Researcher: The target is a cysteine-rich secretory protein family protein from Demequina, possibly a single domain of it.

Target sequence: MLRRLAGLVATAALLAGCSSTPPPPDELAQEMFDLANEERVAQGVEPVEWSDCLEEKAADRAEPFIDDPDLEHETLMSSCHEGAKAGENLARSNLSAAEVVEAWMNSAGHRANLLDADFTIGAVTCVLADPGPEGEDSGMRACSFLYEGESPE

Starting binder sequence: MDREKLKRKLAEVVSRFADPNDPDPGYGVLSVSPPGDGIHVQARPDSSGKKLVVKVWLDGTPPDDPDVVEIDDFKEKSVEELVEIVLDHLD

Folding the sequences together gives this model.
């Protein structure tokens, strides 16, 4: 159908713009985890295994940013893996999982954590951020991706 | 204190931030922490992105009382220079 290329482009752009709210926090977190592991495999690094222990810790790490847009890392200690190495990537946005992972890959510090071969376990927790007065979903998410593993000596 | 072990851990954490081409290095944290009596180190840029904040816990240091070293112009320094600055601060 030669409805002109302009009509096809406008339709595609409108459809892409109609889904402005990110997935529910649990789905967003799982998508970030899966995409991060895809990047690890693409770069020749073993995927990390999901850790329920780290998921609970990541929830605590994300909670301060529910109402605070200024992302700052608090002191991080290895707590779920005996190997004494830990890392964290934070995000606060209304972006998709793919957009967040792409942003982490374009930041040397975030990329270095995401691709570190010493990490063997990980987890992501996302929470609703900037909720409305009745707890309404504003589309903002605060997420922590925690990694743990063994530092080579 | 095992100075060579401290140097290796410092090099590991600061090397992630010594990339002069990274426009936004500020949101990742690498921490290397042995259980028990170990050396724990962290490095992250400050909120301006212009200072690297390096925290060091030596054996027995409480979690809320690290040695803190702030390094200006850190993207202009090599990993070796960053490590040396931190070590000089710690004596």
């Amino acid at each position: 159908m030669l409805r002109r290329l302009a009509g096809l482009v406008a339709t595609a752009a409108l459809l892409a713009g109609c889904s402005s709210t990110p997935p529910p926090p649990d789905e967003l977190a799982q998508e970030m985890f899966d995409l991060a592991n895809e990047e690890r495999v693409a770069q020749g690094v073993e995927p990390v295994e999901w850790s329920d222990c780290l998921e609970e810790k990541a929830a605590d790490r994300a909670e301060p940013f529910i109402d605070d847009p200024d992302l700052e890392h608090e002191t991080l200690m290895s707590s779920c893996h005996e190997g004494a190495k830990a890392g964290e990537n934070l995000a606060r946005s209304n972006l998709s999982a793919a957009e967040v992972v792409e942003a982490w890959m374009n930041s040397a510090g975030h990329r270095a954590n995401l691709l570190d071969a010493d990490f063997t376990i990980g987890a992501v927790t996302c929470v609703l951020a900037d909720p409305g007065p009745e707890g309404e979903d504003s589309g903002m998410r605060a997420c922590s991706f925690l990694y743990e593993g063994e530092s080579p000596e | 204190m095992d100075r060579e072990k401290l140097k290796r851990k410092l090099a590991e954490v600061v090397s992630r931030f010594a990339d002069p081409n990274d426009p936004d290095p500020g949101y990742g944290v690498l921490s290397v922490s042995p259980p028990g009596d170990g050396i724990h180190v962290q490095a992250r840029p400050d909120s301006s992105g212009k200072k690297l904040v390096v925290k060091v816990w030596l054996d027995g240091t409480p979690p809320d009382d690290p040695d803190v070293v702030e390094i200006d112009d850190f993207k202009e320094k090599s990993v070796e220079e960053l490590v040396e600055i931190v070590l000089d601060h710690l004596d």

Modeller: All structures and outcomes here come from computational prediction rather than measurement, so real binding may differ.

Researcher: Say what S33->A in the binder does to the interaction with the target.

Modeller: Nothing notable is predicted. The edit removes a hydroxyl from a binder loop, but neither version settles into a reliable position on the target, so there are no contacts to compare. The starting design remains the incumbent.

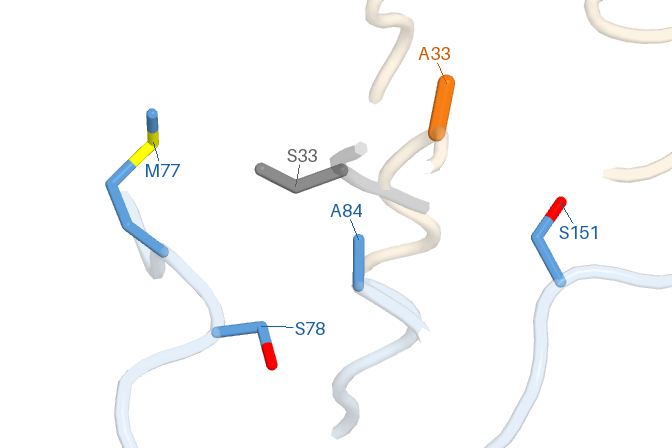
S33->A near target M77, S78, A84 and S151, with the old side chain in gray, the new one in orange and target residues in blue. The close-ups each come from a single predicted structure, whose polar contacts are dashed; only those that persist from model to model count as bonds in the text.

Researcher: Explain whether the S31->E variant gains or loses affinity compared with the incumbent.

Modeller: It loses predicted affinity and is dropped. A small polar residue in the binder's first strand becomes longer and negatively charged. The placement is uncertain before and after, so no particular contact can be blamed.

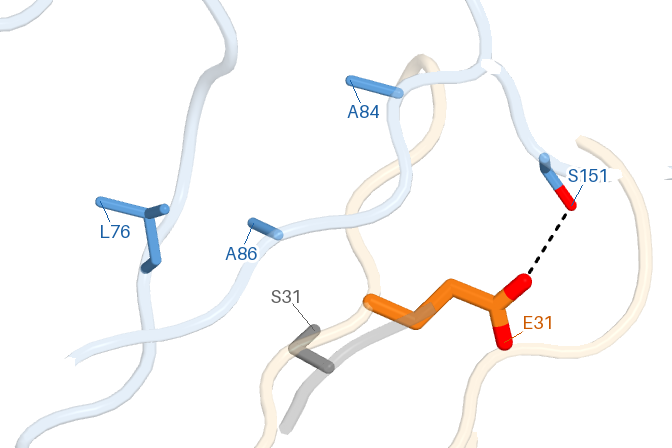
S31->E with target L76, A84, A86 and S151.

Researcher: Tell me what F17->E + D19->G does to affinity.

Modeller: The pair lowers it in the prediction, so the incumbent stays. The binder's first helix trades an aromatic ring for a charge, and the following loop trades a charge for flexibility. There is still no dependable pose, and the two effects cannot be separated.

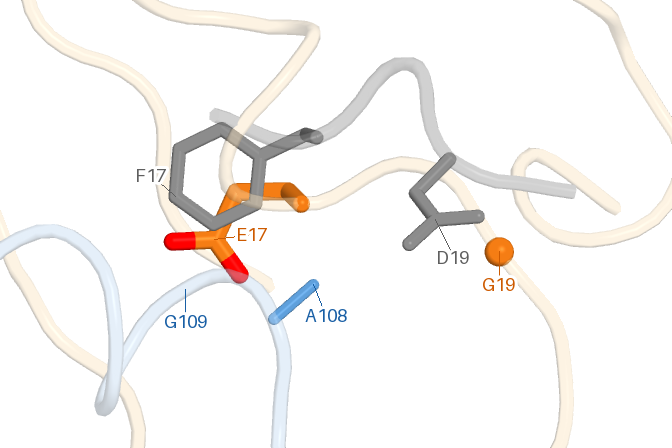
F17->E + D19->G with target A108 and G109.

Researcher: What does R16->I + P23->H do to the interaction?

Modeller: It is expected to loosen it, and neither edit is kept. The binder loses a positive charge from its first helix and a rigid proline from a loop. With the docking still unresolved, either could be responsible.

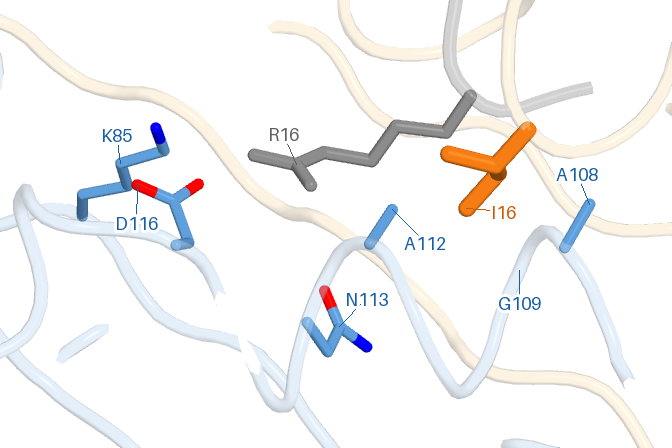
R16->I with target K85, A108, G109, A112, N113 and D116.

Researcher: Does the V29->Y variant gain or lose affinity?

Modeller: Neither; predicted affinity is roughly conserved. A large aromatic side chain in the binder's first strand leaves the placement as uncertain as valine does, which says little about what fits there. The starting design is still the incumbent.

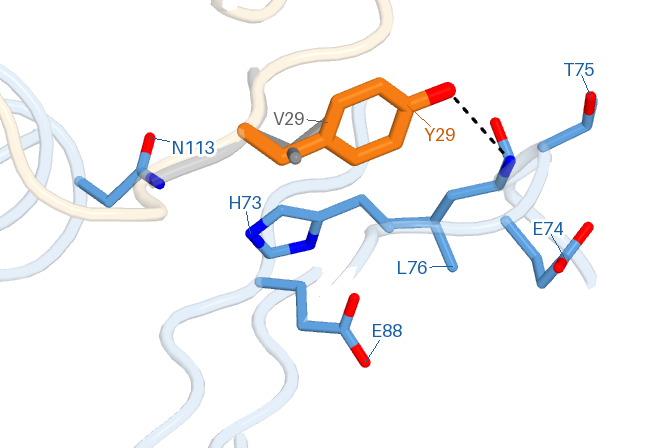
V29->Y with target H73, E74, T75, L76, E88 and N113.

Researcher: How does Y27->G + P63->E affect affinity?

Modeller: It raises the computed affinity, and this variant becomes the incumbent. The binder now takes up a credible position. In its loops, G27 grazes target G109 and H110, while E63 rests against target M77. Removing the tyrosine may let the backbone approach the target, and replacing the proline may relax the other loop, but neither edit can be credited alone.

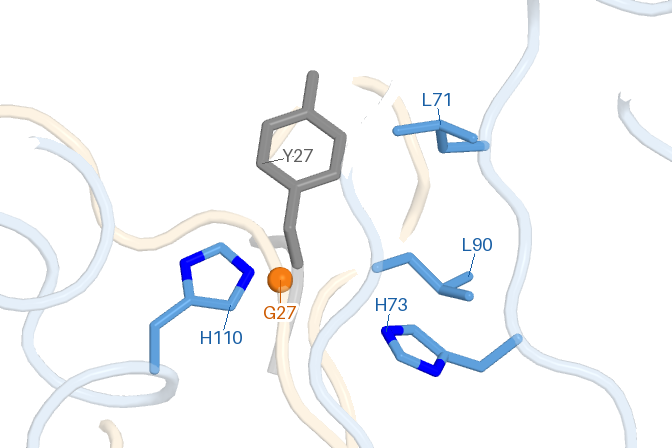
Y27->G with target L71, H73, L90 and H110.

Researcher: Say what V29->E does to the interaction.

Modeller: The prediction is a looser interaction, so valine stays. In the incumbent, binder V29 lies against target H73, L76 and E88, and its backbone hydrogen-bonds to E88's backbone and to N113. With glutamate, the binder no longer docks reliably. A negative charge probably sits poorly between a leucine and another glutamate.

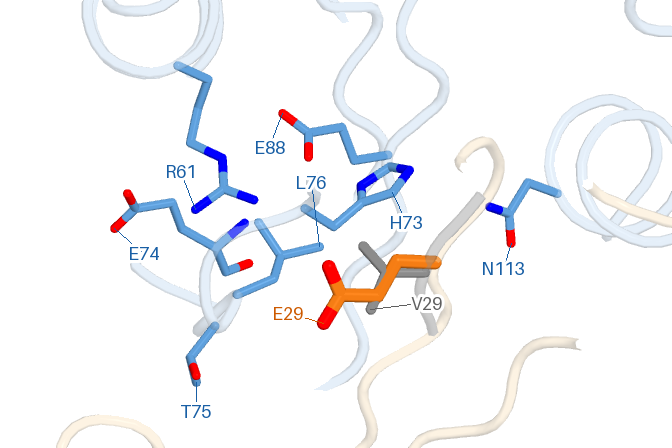
V29->E with target R61, H73, E74, T75, L76, E88 and N113.

Researcher: Does the S33->V variant gain or lose against the incumbent?

Modeller: Neither; its modelled affinity is about the same. Binder S33 makes a backbone hydrogen bond with the backbone of target A84. Valine instead leans on target G83, and binder S31 picks up contact with target A86. These changes may offset each other, and the edit is not carried forward.

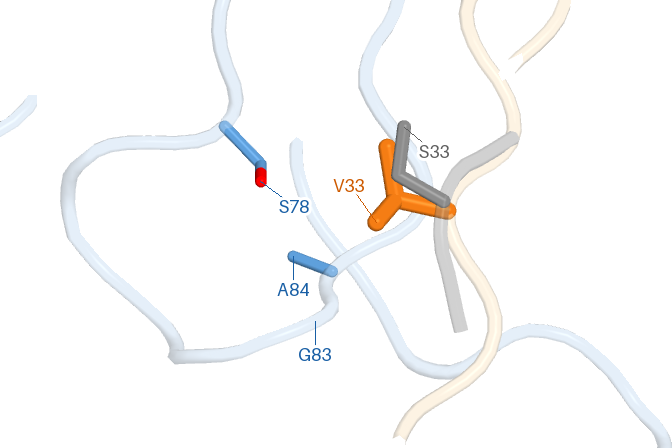
S33->V with target S78, G83 and A84.

Researcher: Tell me what E12->Q + D19->S does to affinity.

Modeller: Predicted affinity falls sharply, and the pair is discarded. E12, in the binder's first helix, forms a salt bridge with target K85, although it also lies near the like-charged target D118. Binder D19 only brushes target A108. The variant removes both negative charges and has no trustworthy pose. The lost salt bridge is the likelier cause, but this pair cannot establish that.

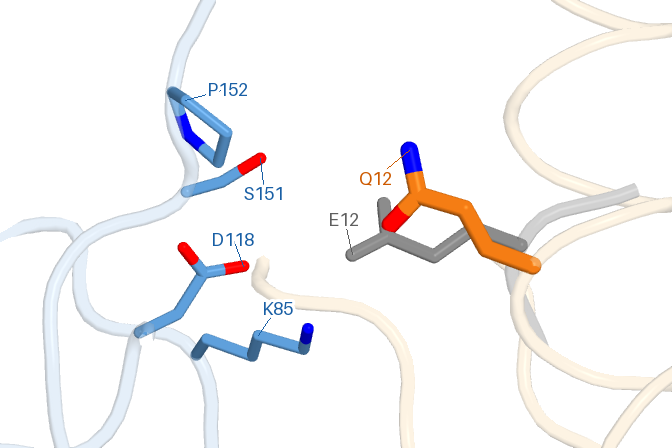
E12->Q with target K85, D118, S151 and P152.

Researcher: And what does E12->K alone do to the interaction?

Modeller: It is predicted to loosen it greatly, so E12 stays. Lysine puts a positive charge where glutamate pairs with target K85, and again the binder loses its defined position. Any attraction to target D118 seems not to compensate. Together with the glutamine variant, this suggests that the position needs a negative charge.

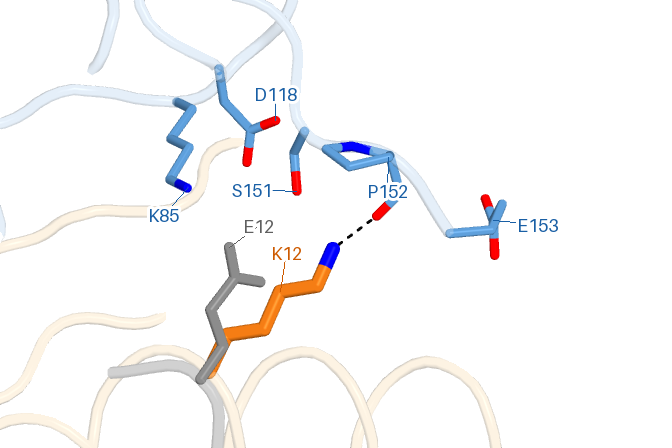
E12->K with target K85, D118, S151, P152 and E153.

Researcher: Explain whether the P25->H variant gains or loses affinity.

Modeller: Neither; affinity is expected to hold, and the incumbent is unchanged. Neither proline nor histidine makes lasting contact with the target from this binder loop. Elsewhere, binder W57 gains contact with target M77 as binder P62 loses it, which looks like an even exchange.

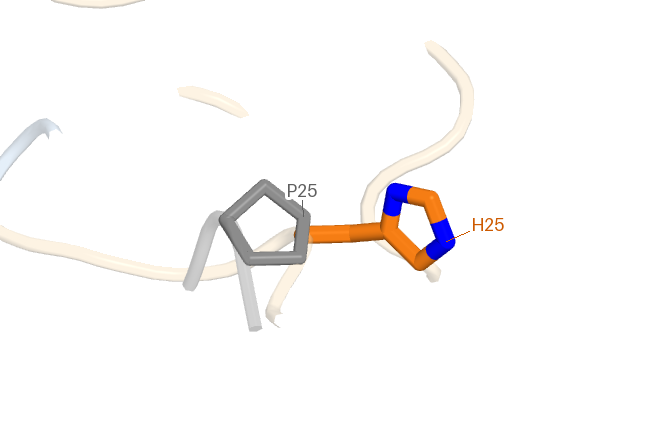
P25->H, with no target residue close enough to be drawn.

Researcher: What does P23->D do to affinity?

Modeller: It raises predicted affinity greatly, making this the new incumbent. Neither residue at this loop position touches the target consistently, so the effect appears indirect. Binder D19 now packs against target A108, the backbone of binder G27 hydrogen-bonds to target H110, and binder G28 pairs its backbone with that of target L90. Meanwhile, binder V29 gives up its packing against target H73 and L76 and its backbone bond with target E88. My inference is that aspartate lets the loop and the adjoining strand settle into a better arrangement.

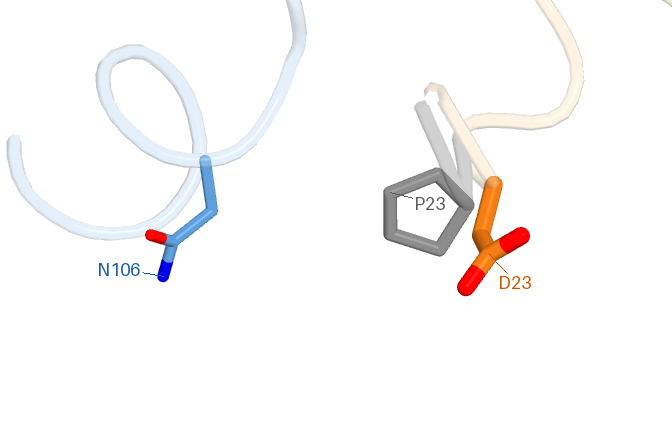
P23->D with target N106.

Researcher: Say what P34->Q does to the interaction.

Modeller: It tightens the modelled interaction, and the variant takes over as incumbent. In the loop after the binder's first strand, proline lies against target K85 and S151. Glutamine keeps the K85 contact, packs against target E150 and hydrogen-bonds to the backbone of S151. Its longer side chain ends in an amide, offering a hydrogen bond that proline cannot donate, which plausibly explains the gain.

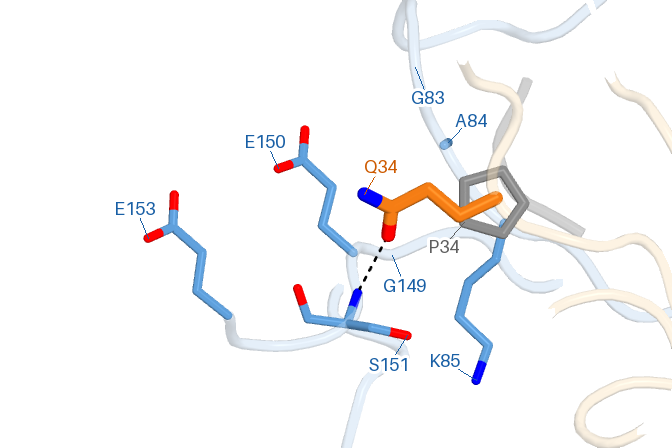
P34->Q with target G83, A84, K85, G149, E150, S151 and E153.

Researcher: Does the S31->F variant gain or lose affinity?

Modeller: It loses a great deal of predicted affinity and is set aside. Binder S31 only skims target A86, whereas phenylalanine packs against target L76, M77, S78 and A86 and makes a backbone bond with A86. However, binder G28 loses its backbone bonds with target L71 and L90. Binder V29 exchanges its hydrogen bond to target H73 for packing against H73 and L76, and binder E12 comes near the like-charged target D116. The ring seems to win local contact by pulling the strand out of alignment.

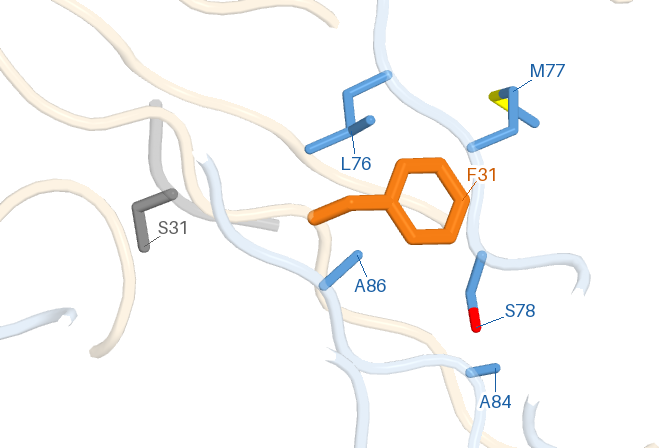
S31->F with target L76, M77, S78, A84 and A86, with the old binder laid onto the new pose.

Researcher: Tell me what V29->A does to affinity.

Modeller: It lowers it, by the prediction, so valine is retained. In the incumbent, binder V29 packs against target G109 and H110, and its backbone bonds to target H73. With alanine the pose shifts: the residue touches H73, and its backbone bonds to target E88 and N113. Binder L30 gains contact with target K85, and binder S31 with target L76. But binder G27 loses its bond to H110, and binder G28 its bonds with target L71 and L90. Alanine may be too small to hold the strand in place.

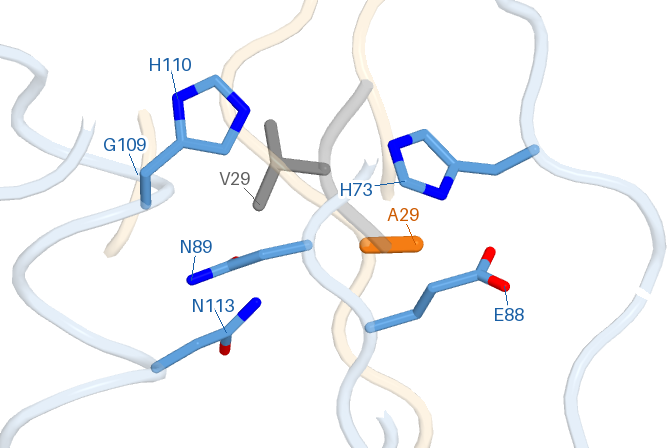
V29->A with target H73, E88, N89, G109, H110 and N113.

Researcher: What does Q42->E do to the interaction?

Modeller: It loosens the predicted interaction severely, and the incumbent stands. Q42, in the binder's second strand, packs against target T75 and L76 and hydrogen-bonds to the L76 backbone. Glutamate keeps that bond and the T75 contact but loses the L76 packing. Binder V29 gains contacts with target H73 and E88, and binder L30 with target K85, while binder G28 loses its bonds to target L71, L90 and H110. A charge may be unwelcome beside the leucine, though the small local change does not fully explain so large an effect.

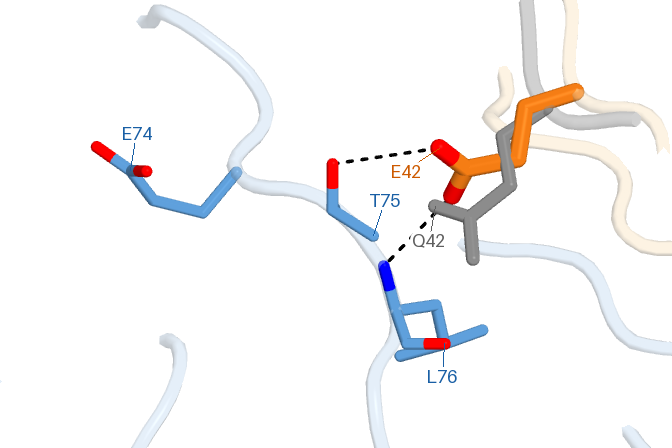
Q42->E with target E74, T75 and L76.

Researcher: Which design comes out best overall?

Modeller: The one carrying P23->D + Y27->G + P34->Q + P63->E. It is predicted to bind far better than the starting design, with a well-defined interface.

Final binder sequence: MDREKLKRKLAEVVSRFADPNDDDPGGGVLSVSQPGDGIHVQARPDSSGKKLVVKVWLDGTPEDDPDVVEIDDFKEKSVEELVEIVLDHLD

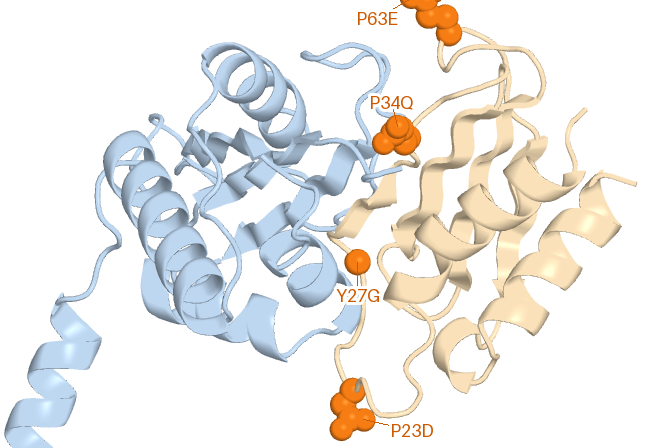
The whole final complex, with the target in pale blue, the binder in pale orange and the side chains that differ from the start as orange spheres.

Researcher: So what does this target want from a binder?

Modeller: The predictions favor a stretch of backbone that hydrogen-bonds closely along the target. Binder G27 and G28 together engage target L71, H73, L90 and H110, while binder L30 and V32 pair with the backbones of target E88 and A86. That stretch appears to suit glycines at 27 and 28, medium nonpolar side chains at 29, 30 and 32, and a small residue at 31. Aspartate is preferred over proline at 23, probably for the shape it allows the loop.

Around this core, the predictions favor a negative charge at binder position 12 facing target K85, and neutral amides at 34 and 42 reaching the backbones of target S151 and L76. Binder R16 and R44 add salt bridges with target D116 and E72, and binder P62 and E63 cover target M77, though their individual contributions are not isolated.

The predictions argue against removing or reversing the charge at 12, placing glutamate at 29 or 42, shrinking 29 to alanine, or putting a bulky ring at 31. Above all, avoid trading away the backbone bonds of binder G28: every variant that loses them has lower predicted affinity, even with new contacts elsewhere.